# Designing a nanobody against a YlxR domain-containing protein

The target is a YlxR domain-containing protein from Chloroflexota.

Target sequence: MAKKQGHRPKHVPQRTCIVCRQKTDKRRLTRIVRTPEQQVVVDKTGKQNGRGAYVCDQPACWQKISSQPSILNQALKTTVSSENLAEIAIQAPVTAVAEQNELGHG

Starting nanobody, with each chain numbered sequentially: EVQLVESGGGLVQAGGSLRLSCAASGSIGSILAFGWYRQAPGKQRVVVASILNETTKTYSNSVKGRFTISRDNAKNTVYLQMNSLKPEDTAVYYCWLYSKDYRMYWGQGTQVTVSS

Every structure and outcome here is a computed prediction; none comes from an experiment.

## Trial 1: p.Tyr98Phe

Does Tyr98, in the binder's CDR3 loop, need the hydroxyl that p.Tyr98Phe removes?

Result: The change is predicted to weaken binding relative to the parent, meaning the best design so far, here the starting nanobody. Tyr98 rests against target Ser66 and Ala86 and hydrogen-bonds to the Ser66 backbone. Phenylalanine cannot make that side-chain bond, a plausible cause, although the variant has no reliable pose to inspect. Tyr98 stays.

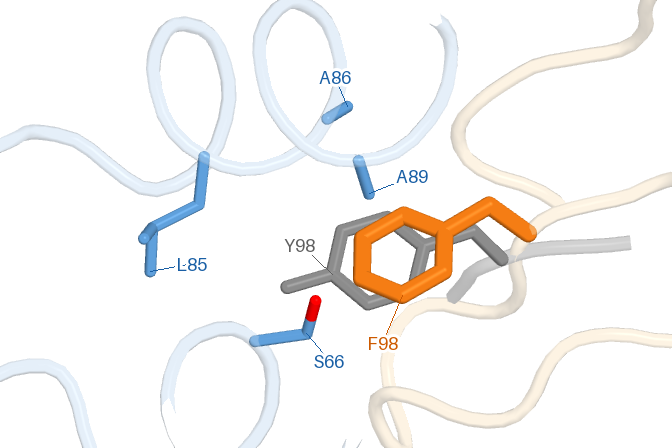
The p.Tyr98Phe change, with the old side chain in gray, the new one in orange, and target Ser66, Leu85, Ala86 and Ala89 in blue. The close-ups each come from a single predicted structure, whose polar contacts are dashed; the discussion ignores those that don't recur across predictions.

## Trial 2: p.Tyr102Ala

What happens when p.Tyr102Ala trims another CDR3 tyrosine to a methyl group?

Result: The modelled interface deteriorates. In the parent, Tyr102 lies against target Ser67, Pro69, Ser82 and Leu85, bridging separate stretches of helix. Alanine is probably too short to do that, though the variant's placement is uncertain. The parent is kept.

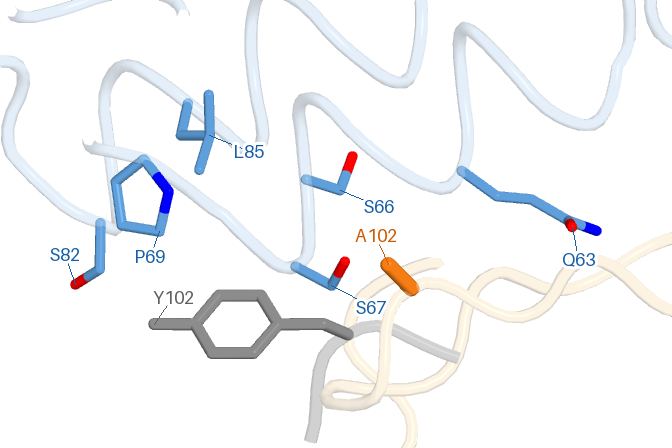
The p.Tyr102Ala change beside target Gln63, Ser66, Ser67, Pro69, Ser82 and Leu85.

## Trial 3: p.Tyr98Asn

Can a small polar amide, introduced by p.Tyr98Asn, serve in place of the binder's tyrosine?

Result: This variant is predicted to bind far more weakly and is dropped. Asparagine can form hydrogen bonds, but it may lack the reach to meet the backbone of target Ser66 and the surface to cover Ala86. No dependable pose is available to check this.

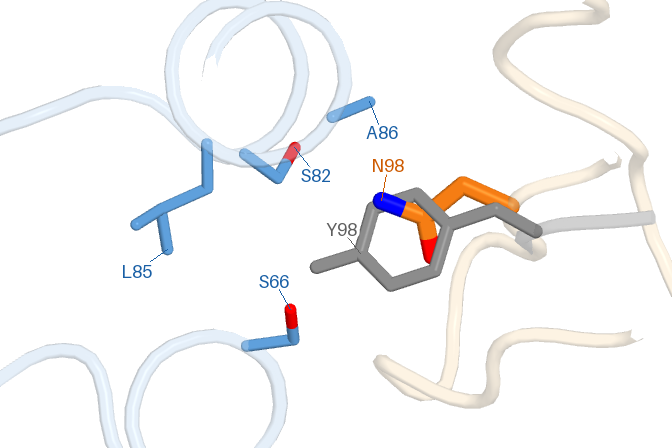
The p.Tyr98Asn change with target Ser66, Ser82, Leu85 and Ala86.

## Trial 4: p.Leu52Tyr

How does the binder's CDR2 loop respond to an aromatic ring, as in p.Leu52Tyr?

Result: The change is computed to be unfavorable. Leu52 sits against Glu87 and Ile90 on a target helix, where a longer, more rigid side chain may fit poorly. The variant cannot be placed with confidence, so crowding is only an inference. Leucine is retained.

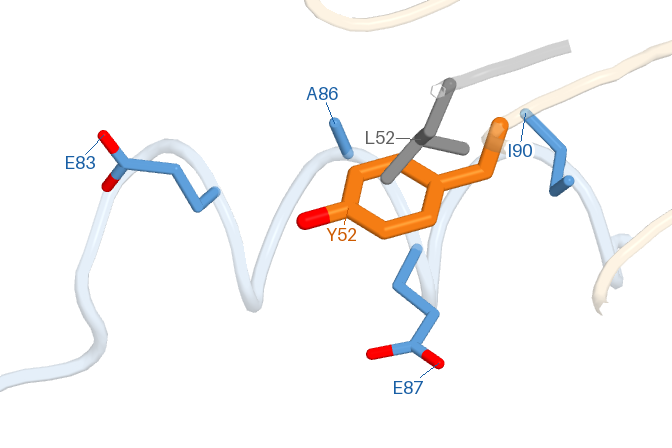
The p.Leu52Tyr change near target Glu83, Ala86, Glu87 and Ile90.

## Trial 5: p.Tyr98Ser

What does a hydroxyl without a ring, as in p.Tyr98Ser, do for the binder?

Result: The modelled interaction gets much weaker, and the parent stands. Serine holds its hydroxyl close to the main chain, probably too far back to reproduce tyrosine's bond to target Ser66. Its own contacts remain unresolved.

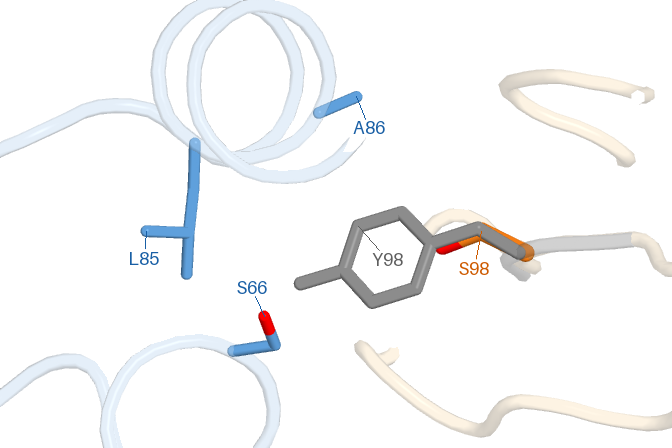
The p.Tyr98Ser variant laid onto the parent's pose, with target Ser66, Leu85 and Ala86.

## Trial 6: p.Tyr105Ser

And what of the same exchange farther along CDR3, p.Tyr105Ser?

Result: The change is predicted to strengthen binding greatly, and the variant becomes the parent. Neither tyrosine nor serine here keeps a consistent contact with the target, so direct contacts do not explain the gain. The binder does settle into a different position, which suggests an indirect effect, perhaps through the shape of the loop.

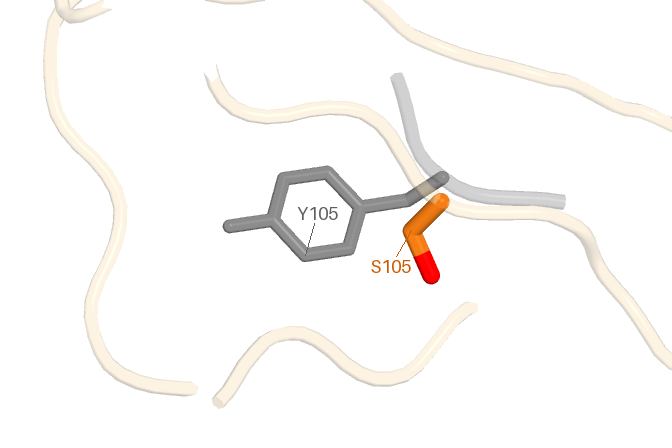
The p.Tyr105Ser change, with the old binder laid onto the new pose and no target residue near enough to draw.

## Trial 7: p.Leu32Val

With Ser105 in place, what follows when p.Leu32Val shortens a side chain in the binder's CDR1 loop?

Result: The modelled interface deteriorates sharply. Leu32 touches target Ser82 and Ala86, whereas valine touches Ser82 and Glu83. Trading a nonpolar neighbor for a charged one may be costly in this parent, which keeps its leucine.

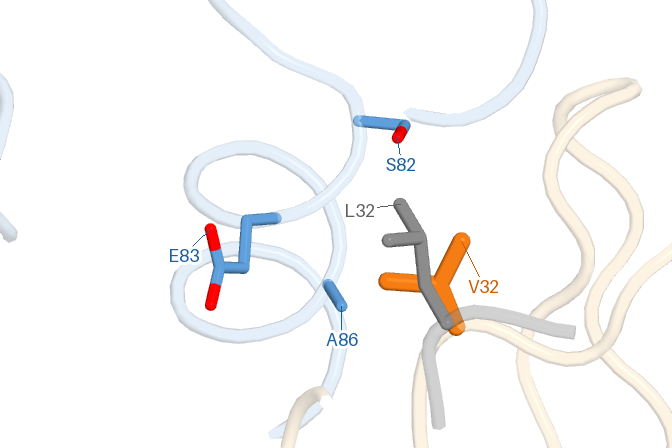
The p.Leu32Val change beside target Ser82, Glu83 and Ala86.

## Trial 8: p.Tyr98His

Histidine is both aromatic and able to hydrogen-bond, so how does the binder fare with p.Tyr98His?

Result: It is predicted to bind much more weakly. In the current parent, Tyr98 bonds to the backbone of target Ser66 and nestles among Ser66, Leu85, Ala86 and Ala89. Histidine retains only the Ala86 contact, suggesting that its smaller ring cannot span the site. The change is discarded.

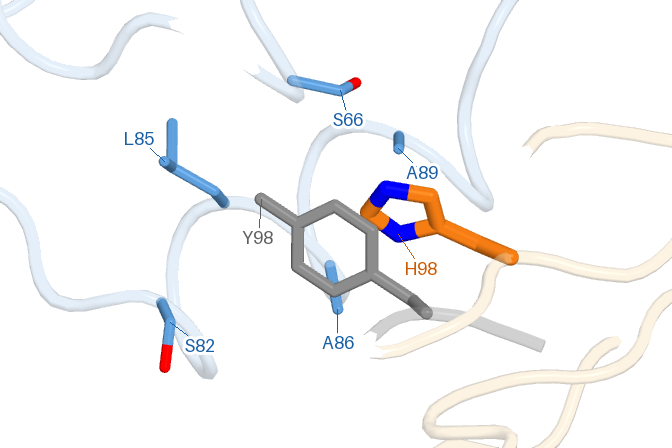
The p.Tyr98His change among target Ser66, Ser82, Leu85, Ala86 and Ala89.

## Trial 9: p.Leu52Ile

Does it matter where a CDR2 side chain branches, the only difference made by p.Leu52Ile?

Result: The modelled interaction gets stronger. In this parent, Leu52 meets only target Glu87. With isoleucine the binder shifts, and the side chain lies against target Glu83, Ala86, Glu87 and Ile90. Branching nearer the backbone appears to suit these successive turns of helix. Ile52 joins Ser105 in the new parent.

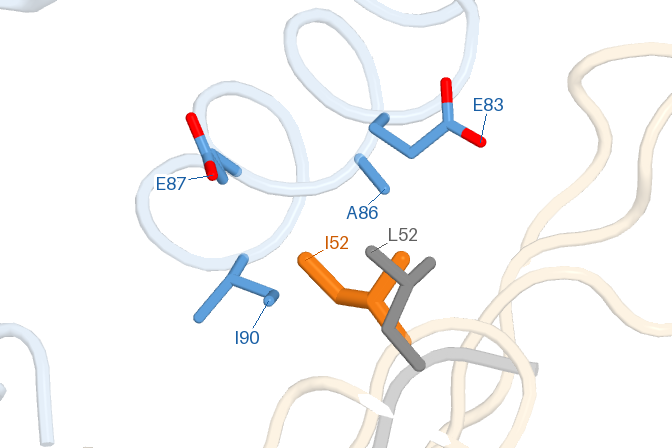
The p.Leu52Ile change with target Glu83, Ala86, Glu87 and Ile90.

## Trial 10: p.Tyr98Phe

What does p.Tyr98Phe do in a binder that now carries Ile52 and Ser105?

Result: It is again computed to be unfavorable, so tyrosine remains. Although the pose moves, phenylalanine preserves the packing against target Ser66, Leu85, Ala86 and Ala89. The bond to the Ser66 backbone is missing, which suggests that the hydroxyl contributes something the ring alone cannot.

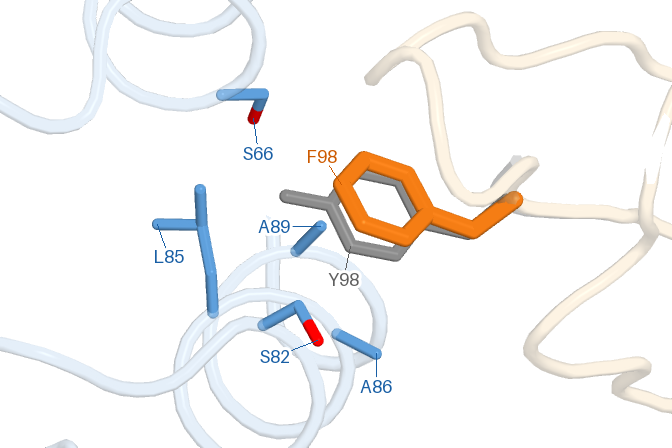
The p.Tyr98Phe change, with the old binder laid onto the new pose, near target Ser66, Ser82, Leu85, Ala86 and Ala89.

## Trial 11: p.Tyr98Val

Would a compact, branched hydrophobic side chain suit this binder position, as in p.Tyr98Val?

Result: Predicted binding weakens greatly, and the parent is unchanged. No trustworthy pose emerges. Valine has neither a hydroxyl for target Ser66 nor a ring to lay against Leu85, Ala86 and Ala89, and losing both probably explains why it costs more than phenylalanine.

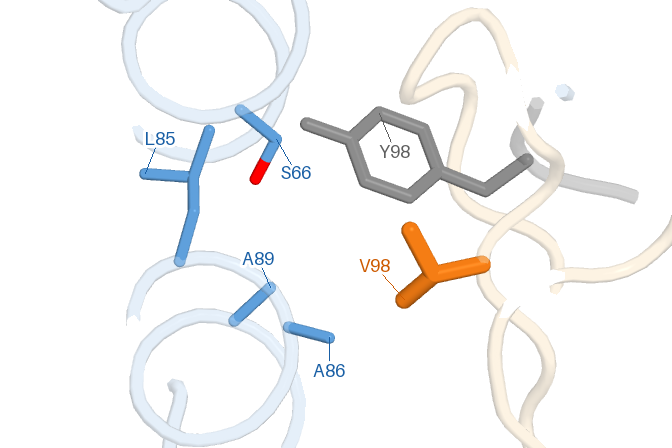
The p.Tyr98Val change beside target Ser66, Leu85, Ala86 and Ala89.

## Trial 12: p.Gly29Ser

What comes of giving a flexible CDR1 glycine a side chain through p.Gly29Ser?

Result: The modelled interaction is essentially unchanged. Neither residue engages the target consistently, so serine presumably has little to add or disturb. The parent keeps Gly29.

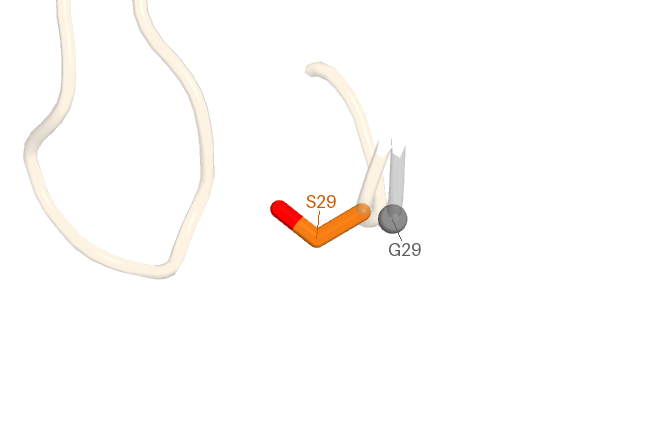
The p.Gly29Ser change, with no target residue close enough to show.

## Trial 13: p.Asn53Gly

Conversely, what if p.Asn53Gly removes a side chain from CDR2?

Result: Predicted binding stays about the same, and the change is not adopted. Binder Asn53 hydrogen-bonds to target Glu83, while glycine makes no lasting contact. The bond may be worth little, as is common when water can satisfy the same polar groups.

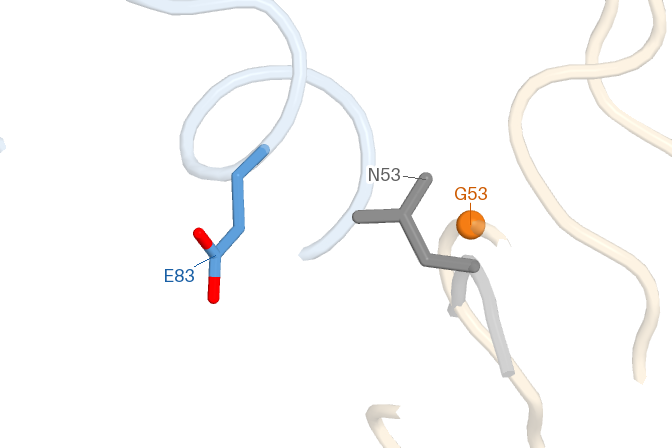
The p.Asn53Gly change near target Glu83.

## Trial 14: p.Ser50Ala

How does the less polar side chain of p.Ser50Ala affect the binder's CDR2?

Result: The change is computed to be strongly unfavorable. Both serine and alanine touch target Ile90, so that contact does not account for the difference. The binder shifts, hinting that the hydroxyl helps maintain its local shape or orientation. Ser50 stays.

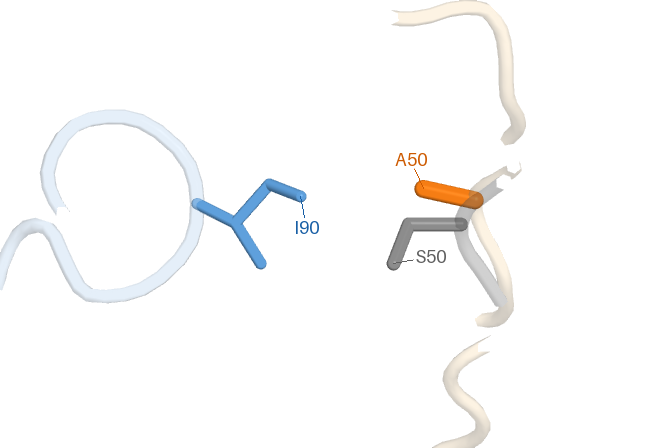
The p.Ser50Ala change beside target Ile90, with the old binder laid onto the new pose.

## Trial 15: p.Ile52Phe

What does a larger hydrophobic surface in CDR2, supplied by p.Ile52Phe, bring?

Result: The modelled interface deteriorates markedly, and Ile52 is retained. Phenylalanine still meets target Glu83, Ala86 and Glu87 but loses Ile90. As the pose moves, binder Tyr102 gains contact with target Ser82, while framework Tyr37 loses its hydrogen bond to the backbone of target Ile90. Together with the earlier tyrosine variant, this suggests that an aromatic ring fits poorly here.

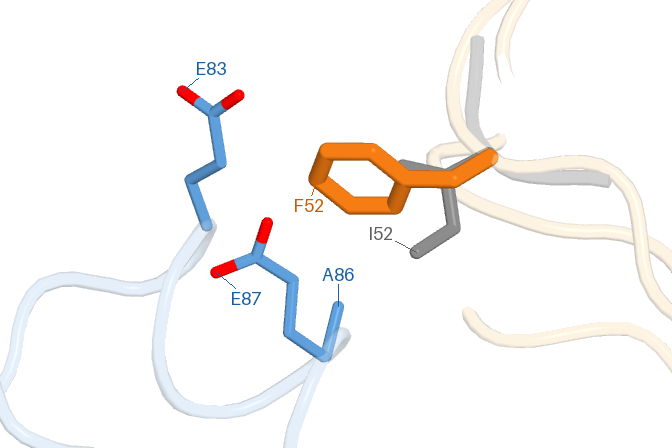
The p.Ile52Phe change, with the old binder laid onto the new pose, near target Glu83, Ala86 and Glu87.

## Trial 16: p.Leu32Val

How does p.Leu32Val fare now that the parent carries Ile52?

Result: The variant is predicted to bind more tightly and becomes the parent. As before, valine exchanges target Ala86 for Glu83 and keeps Ser82. This time the binder repositions, bringing its framework Tyr37 and Arg45 against target Val97, and its Gln44 against target Val94. These gains apparently outweigh losing the Tyr37 bond to target Ile90 and the contact between binder Tyr98 and target Ala89.

The parent in trial 7 differs from the one tested here only at position 52, so valine's effect appears to depend on that residue.

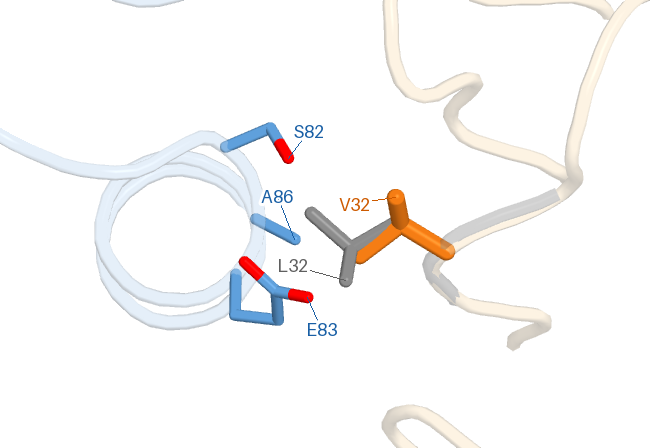
The p.Leu32Val change, with the old binder laid onto the new pose, beside target Ser82, Glu83 and Ala86.

## Trial 17: p.Tyr102Asn

Can an amide take over from a CDR3 ring in p.Tyr102Asn?

Result: The modelled interaction gets far weaker, so the parent stands. Asparagine keeps target Ser67 and Pro69 but no longer reaches Ser82 or Leu85. The binder shifts, and its Tyr37 and Arg45 leave target Val97 while its Val46 leaves Val94. Like alanine, asparagine seems too short to bridge the site.

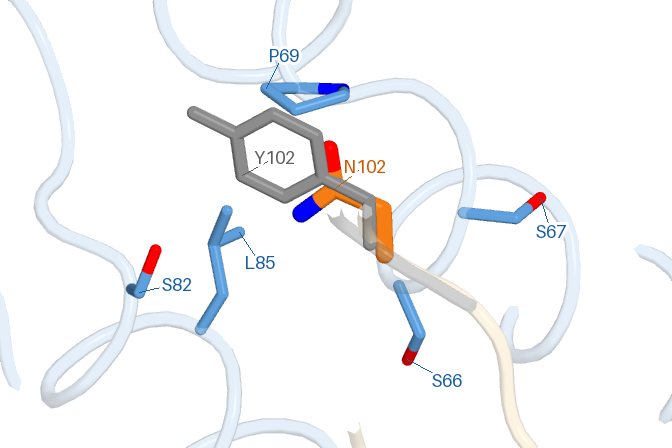
The p.Tyr102Asn change with target Ser66, Ser67, Pro69, Ser82 and Leu85.

## What does this target want from a binder?

The best design combines p.Leu32Val, p.Leu52Ile and p.Tyr105Ser. Its interface is modelled with confidence, and it is predicted to bind far more tightly than the starting nanobody.

Final sequence: EVQLVESGGGLVQAGGSLRLSCAASGSIGSIVAFGWYRQAPGKQRVVVASIINETTKTYSNSVKGRFTISRDNAKNTVYLQMNSLKPEDTAVYYCWLYSKDYRMSWGQGTQVTVSS

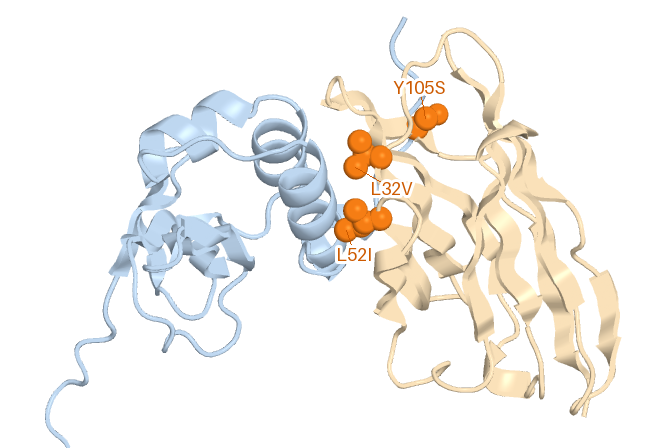
The final complex, with the target in pale blue, the binder in pale orange and the side chains that differ from the start as orange spheres.

The predictions favor tyrosines at binder positions 98 and 102. Tyr98 packs against target Leu85 and Ala86 while bonding to the Ser66 backbone, and Tyr102 spans from target Ser67 and Pro69 to Ser82 and Leu85.

Along the target helix from Ser82 to Ile90, they favor compact binder side chains: a small hydroxyl-bearing Ser50, a branched Ile52 and, only alongside that isoleucine, Val32. Serine is also preferred to tyrosine at binder position 105, apparently indirectly. Binder Trp96 covers target Ala89 and Ile90, Met104 meets target Gln63 and Ser66, and framework residues gather around target Val94 and Val97, though no trial tests these binder positions.

The changes to avoid, by these predictions, are aromatic rings at binder position 52, alanine at 50, shorter side chains at 102, and anything at 98 that gives up tyrosine's ring or hydroxyl.